Editing a minibinder against Acinetobacter flavin reductase

The target is flavin reductase from Acinetobacter.

Target sequence: MDIQIFRQAMSMLGAAVNVVTTDGNHGKGGFTATAVCSVSDSPATILFCLNKKNAQFDIFFNNETFAVNVLSSEHEQVSNYFGGSIAASIEDRFSIAEWKKGYNKAPVLTNSLCSIECKIVERKFLATHCIFFCEVTYIHIGNPSANLLYFNRKYHNISLDRH

Starting binder sequence: SIEGYSIEELEEEVKDYEEIFNAFVELEKEFKAQGKSADILIGISRVVAQYEDELNDFKRVLKEKKAAQ

Here is the predicted structure of the unmutated complex.
Amino acid sequence: MDIQIFRQAMSMLGAAVNVVTTDGNHGKGGFTATAVCSVSDSPATILFCLNKKNAQFDIFFNNETFAVNVLSSEHEQVSNYFGGSIAASIEDRFSIAEWKKGYNKAPVLTNSLCSIECKIVERKFLATHCIFFCEVTYIHIGNPSANLLYFNRKYHNISLDRH
Amino acid sequence: SIEGYSIEELEEEVKDYEEIFNAFVELEKEFKAQGKSADILIGISRVVAQYEDELNDFKRVLKEKKAAQ
Repeated sequence: MDIQIFRQAMSMLGAAVNVVTTDGNHGKGGFTATAVCSVSDSPATILFCLNKKNAQFDIFFNNETFAVNVLSSEHEQVSNYFGGSIAASIEDRFSIAEWKKGYNKAPVLTNSLCSIECKIVERKFLATHCIFFCEVTYIHIGNPSANLLYFNRKYHNISLDRH
Repeated sequence: SIEGYSIEELEEEVKDYEEIFNAFVELEKEFKAQGKSADILIGISRVVAQYEDELNDFKRVLKEKKAAQ
């Protein structure tokens, strides 16, 4: 893994909202995650965390490959669908955006800020949650001109309607 | 919305979020002891802060619901 690309992806990860996706032997799934961070540069390793009460827990626990899709400000509806605030089937959740098949088969959001393909190396149960430690296998960098990013948790809202 | 949760549901979420928050605090300490880079430490500290914020939200709503009884 190119360490420069990994460091670039980690700087985009920040306090962003993500959708973690999988498509493997136990099925296709996705969930909204904010508890995602780097664990190591060498080898490039990240973690994400999933509550065991999540209806998709068994899909993620039994699959081995994933993608972490970093959302932009235009993906609020995607975040709501995959976060469960909107009741929807797995198929309906995926239908609201465009996805491509990653090299590891995980769904990759085509207009993400970046997408990190990874494979499981360790699972750790902590009470009601499981932490997934994953080695990074590929990074899709989004188009910078298409992704005007907020920085350090500050919004730069385009005014939609104040009336 | 957590405002729609029962008192019993909120008490369960507070307990659950205390446990995961404490687990990430311990992971952060482990990263520091291992000499992880500043960028990695900033990342884990952000996750700790996020779980703390969620825990505090559950505690706030629970306190408000108990006060309204």

All structures and binding outcomes here are computer predictions, not measurements.

The F24L/I40S mutant is predicted to keep its affinity. The starting binder remains the parent, the design that receives each new set of edits. On the binder's first helix, F24 rests against target L47, C49 and I131, whereas leucine only grazes L126 and I131. On the second helix, I40 lies along target strand residues S38, V39 and S40, and serine forms hydrogen bonds to S38 and the strand's backbone. These may offset the lost packing.

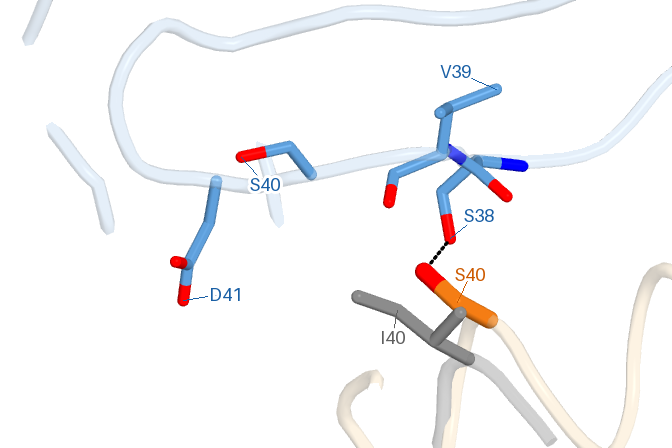
I40S beside target S38, V39, S40 and D41, with the old side chain gray, the new one orange and target residues blue. Dashes in these pictures mark polar contacts in a single prediction; the text goes by what most predictions agree on, which may be fewer bonds.

With I20H/K36W/G43R in place, the binder appears to fall far below the parent, and it has no reliable modelled pose. In the parent, I20 touches target L126 and H129, loop residue K36 hydrogen-bonds to the backbone of target V39, and G43 skims target C37. Arginine may not fit where glycine sat, but any of the edits could be responsible.

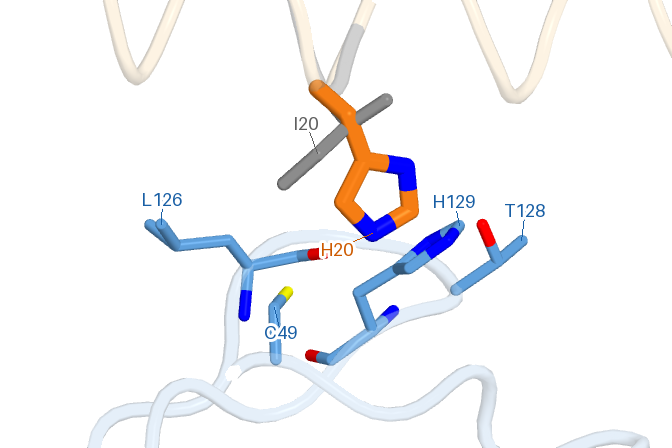
I20H laid onto the parent's pose, near target C49, L126, T128 and H129.

I40S/S45A yields a binder predicted to be equivalent to the parent. Serine again hydrogen-bonds to the target strand, and alanine gives position 45, on the second helix, a new contact with target F6. Position 40 seems able to trade hydrophobic bulk for a small hydroxyl side chain.

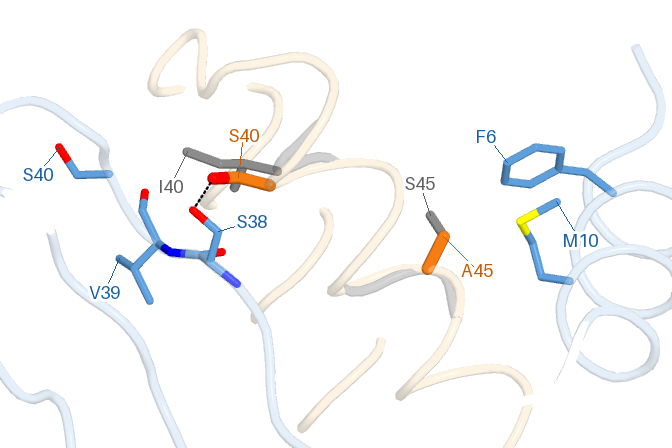
I40S/S45A near target F6, M10, S38, V39 and S40, with the parent laid onto the mutant's pose.

The E12D/Y51V mutant loses much of its predicted affinity. The shorter aspartate gives up the salt bridge from binder E12 to target K53, and valine cannot reach target A35 as the ring of Y51 does. Both edits shorten a contacting side chain, so lost reach is a plausible cause.

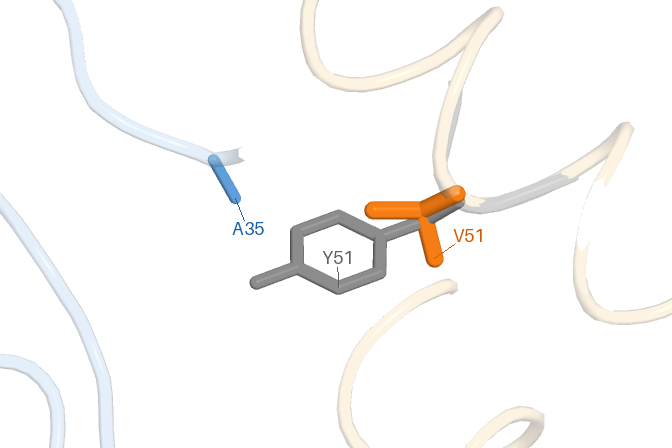
Y51V near target A35, with the parent laid onto the mutant's pose.

With A23K/E54L in place, the binder is expected to underperform the parent badly, and its placement is uncertain. In the parent, A23 sits against target L126, while E54 brushes target T34. A charged lysine may suit that leucine poorly, though its effect cannot be separated from that of E54L.

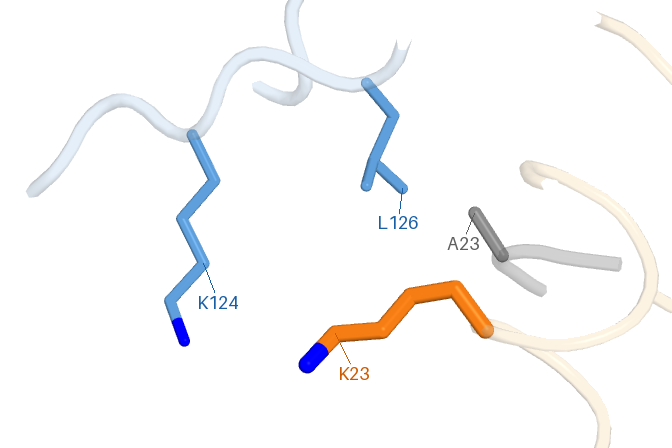
A23K near target K124 and L126.

S37R/I40H/V47Y yields a far looser binder in the prediction. Loop residue S37 hardly meets target D41; arginine forms a salt bridge with it but also approaches the like charge of target R7. Histidine retains the strand contacts of I40. Binder V47 touches target A35 and C37, and tyrosine adds L47, C49 and backbone hydrogen bonds. Meanwhile binder K36 loses its hydrogen bond. Repulsion or crowding may outweigh the new contacts.

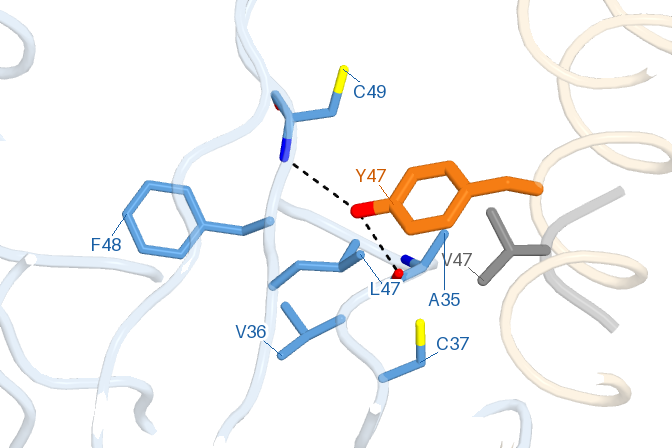
V47Y among target A35, V36, C37, L47, F48 and C49.

The E13D/F24S mutant suffers a large predicted loss of affinity, and its pose shifts. Aspartate drops the salt bridge from binder E13 to target K53, and serine leaves the hydrophobic patch of target L47, C49 and I131. Since the mutant carrying leucine at 24 holds up, this position may need a sizeable nonpolar group more than a ring.

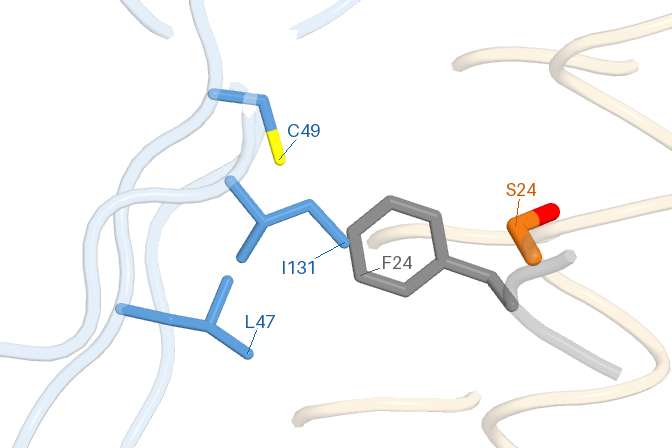
F24S near target L47, C49 and I131.

With E13D/A23L/R46E in place, the binder appears to trail the parent by a wide margin. Leucine keeps the contact of A23 with target L126, but binder positions 12, 13 and 16 all lose their salt bridges to target K53. Binder R46 lies against target G14 and A15 and hydrogen-bonds to the backbone of V36. Glutamate bonds to the backbone of A15 instead, and cannot donate hydrogen bonds as arginine does, which may contribute to the loss.

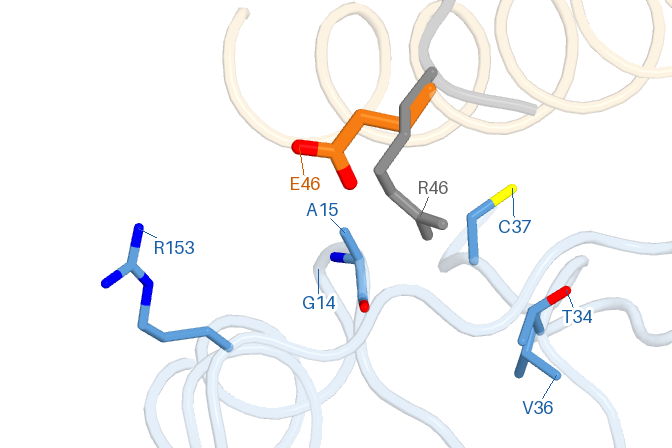
R46E among target G14, A15, T34, V36, C37 and R153.

E13D/F24M/V47K yields a binder predicted to be much weaker, with no dependable pose. Besides shortening E13 and replacing the ring of F24, it puts a charge where valine meets target A35 and C37. Burying lysine there would probably be costly, but E13D also appears in the two preceding mutants, which fare poorly too.

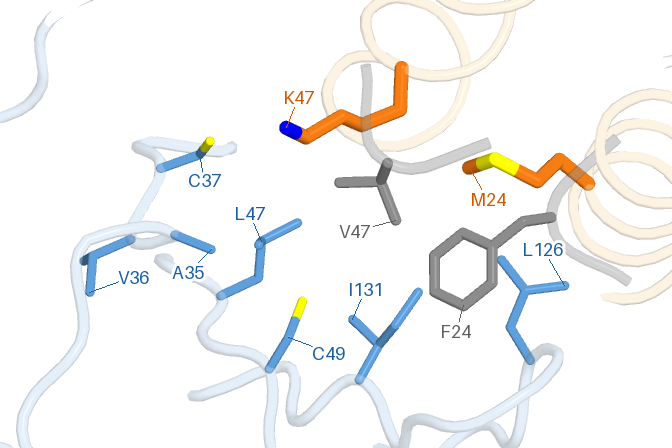
F24M/V47K near target A35, V36, C37, L47, C49, L126 and I131.

The E12D/I44K/R46M mutant is expected to lose affinity heavily, and the model cannot place it with confidence. Lysine replaces an isoleucine that touches target C37, methionine cannot make the side-chain hydrogen bond of R46, and position 12 is shortened again. Each is a possible liability.

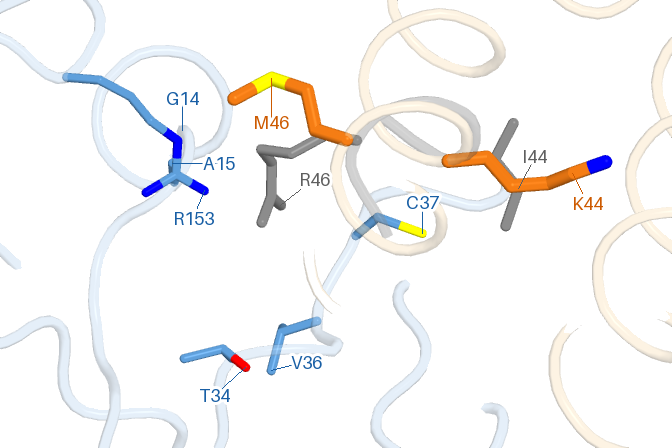
R46M/I44K laid onto the parent's pose, near target G14, A15, T34, V36, C37 and R153.

With K36T/I40N/Q50N in place, the binder is predicted to underperform the parent. Threonine loses the hydrogen bond from K36 to target V39. Asparagine at 40 bonds to target S38 but lacks the backbone bonds that serine makes. On the second helix, shortening Q50 withdraws it from target T34. The cost may be spread across these sites.

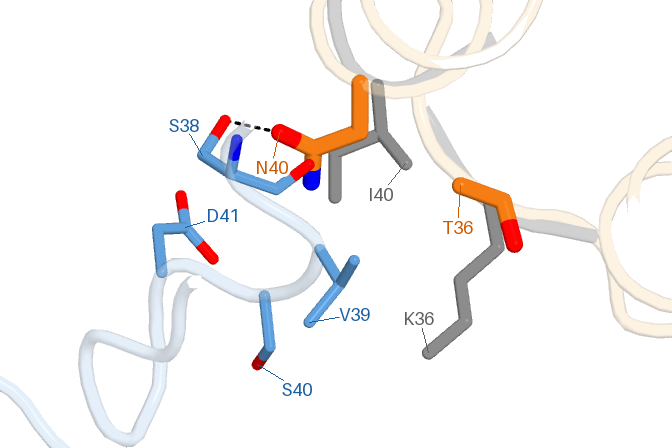
I40N/K36T near target S38, V39, S40 and D41, with the parent laid onto the mutant's pose.

L27F/K36L/E54K yields a looser binder in the model. Binder L27 only skims target L47, while phenylalanine reaches target F133. However, leucine at 36 forfeits the hydrogen bond to target V39, and lysine at 54 has no lasting contact where glutamate brushed target T34. The new aromatic contact does not appear to compensate.

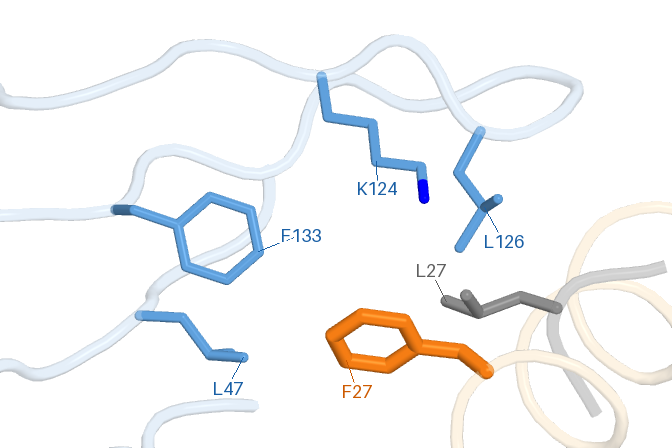
L27F near target L47, K124, L126 and F133.

The A23G/Q50E/Y51F mutant gains predicted affinity and becomes the parent. Glutamate keeps the length of glutamine, hydrogen-bonds to target T34 and extends its contact to A35. Phenylalanine stays against A35 and also meets target H129. Glycine recedes from target L126, which binder F24 now touches. The closer fit at 50 and 51 may explain the gain, although no edit is tested alone. Binder E12 and D16 lose their salt bridges to target K53, so those seem dispensable here.

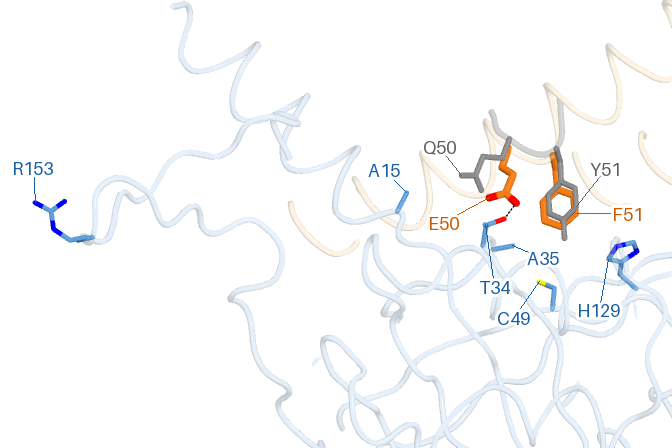
Q50E/Y51F among target A15, T34, A35, C49, H129 and R153.

With E13R/E50A in place, the binder appears to fall well short of the new parent. E13 has only a marginal contact with target K53 in this parent, and arginine makes no stable one. Alanine removes the contacts of E50 with target T34 and A35, and binder R46 loses its bonds to the backbone of target T34 and V36. E50 may help hold that arginine in position.

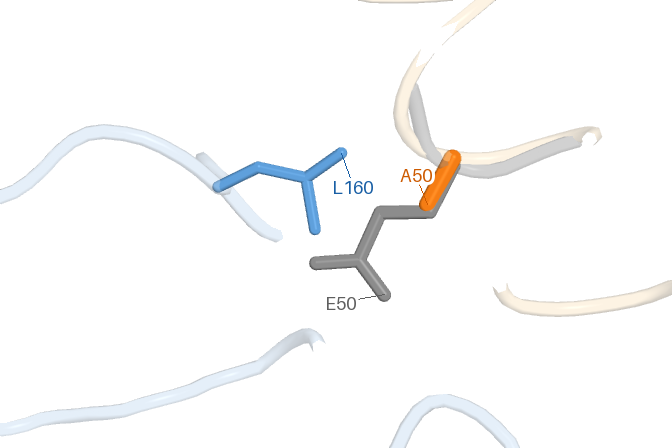
E50A with target L160 drawn and the parent laid onto the mutant's pose.

I20A/I40F/E50D yields a binder predicted to be far weaker. Alanine gives up the contact of I20 with target H129, while phenylalanine touches the same strand residues as I40. Aspartate scarcely reaches target T34 and A35, binder R46 again loses its backbone bonds, and F51 leaves target A35. Together with the asparagine and alanine mutants, this suggests that position 50 needs length, and that negative charge alone is not enough.

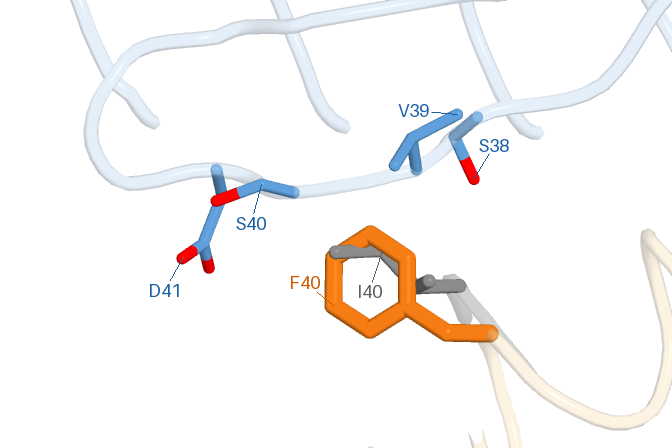
I40F beside target S38, V39, S40 and D41.

The D16N/E19I mutant gains affinity in the prediction, and both edits are kept. On the first helix, D16 touches target T128, and asparagine adds A127. Isoleucine lies against A127, as E19 does. Removing negative charge beside this uncharged target loop may make it easier to bury, though the two edits are not separated. Binder A49 also gains a contact with target S11.

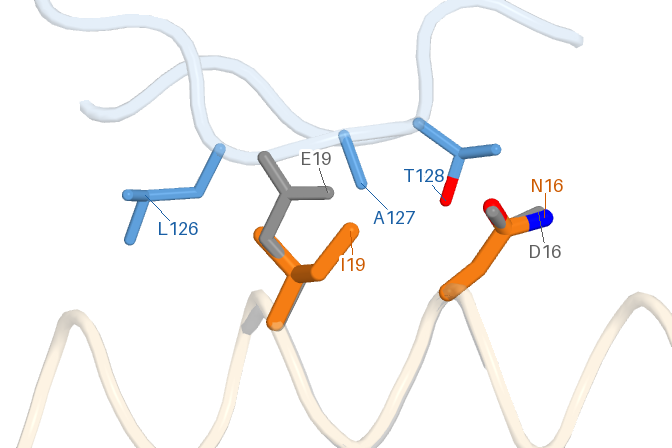
D16N/E19I near target L126, A127 and T128, with the parent laid onto the mutant's pose.

This mutant is the best design overall. It carries D16N/E19I/A23G/Q50E/Y51F and is predicted to bind far better than the starting binder, with a confidently modelled interface.

Final binder sequence: SIEGYSIEELEEEVKNYEIIFNGFVELEKEFKAQGKSADILIGISRVVAEFEDELNDFKRVLKEKKAAQ

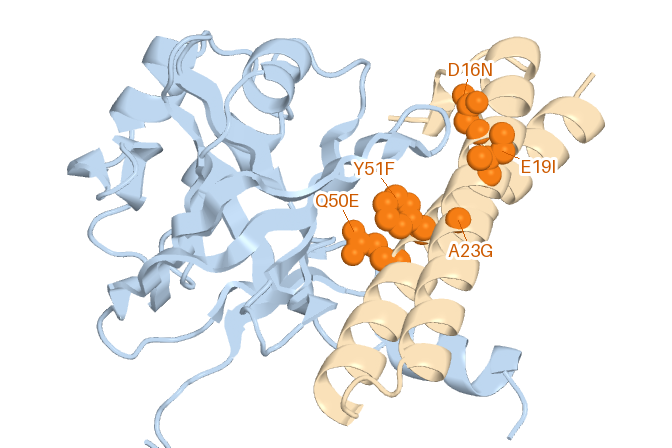
The final complex, with the target pale blue, the binder pale orange and side chains that differ from the start as orange spheres.

For this target, the predictions favor a hydrophobic core of binder residues: I20 against target L126 and H129, a large nonpolar residue at 24 against L47, C49 and I131, valine at 47 against A35 and C37, and an aromatic ring at 51 against A35, C49 and H129. They favor long polar side chains beside that core, with R46 bonding to the backbone of target T34 and V36, E50 to T34, and K36 to the backbone of V39. Uncharged residues at 16 and 19 appear to suit target A127 and T128, and position 40 accepts isoleucine or serine. At the edges, the final model pairs binder E13, E28 and D57 with target K53, R7 and R153, respectively.

The predictions disfavor mutants that shorten binder positions 12, 13 or 50, put small residues at 20, 24 or 51, replace K36 or R46, or bring positive charge to 23, 43, 44 or 47. Because every mutant combines edits, these preferences are inferences about single positions, and extra contacts alone do not ensure better predicted binding.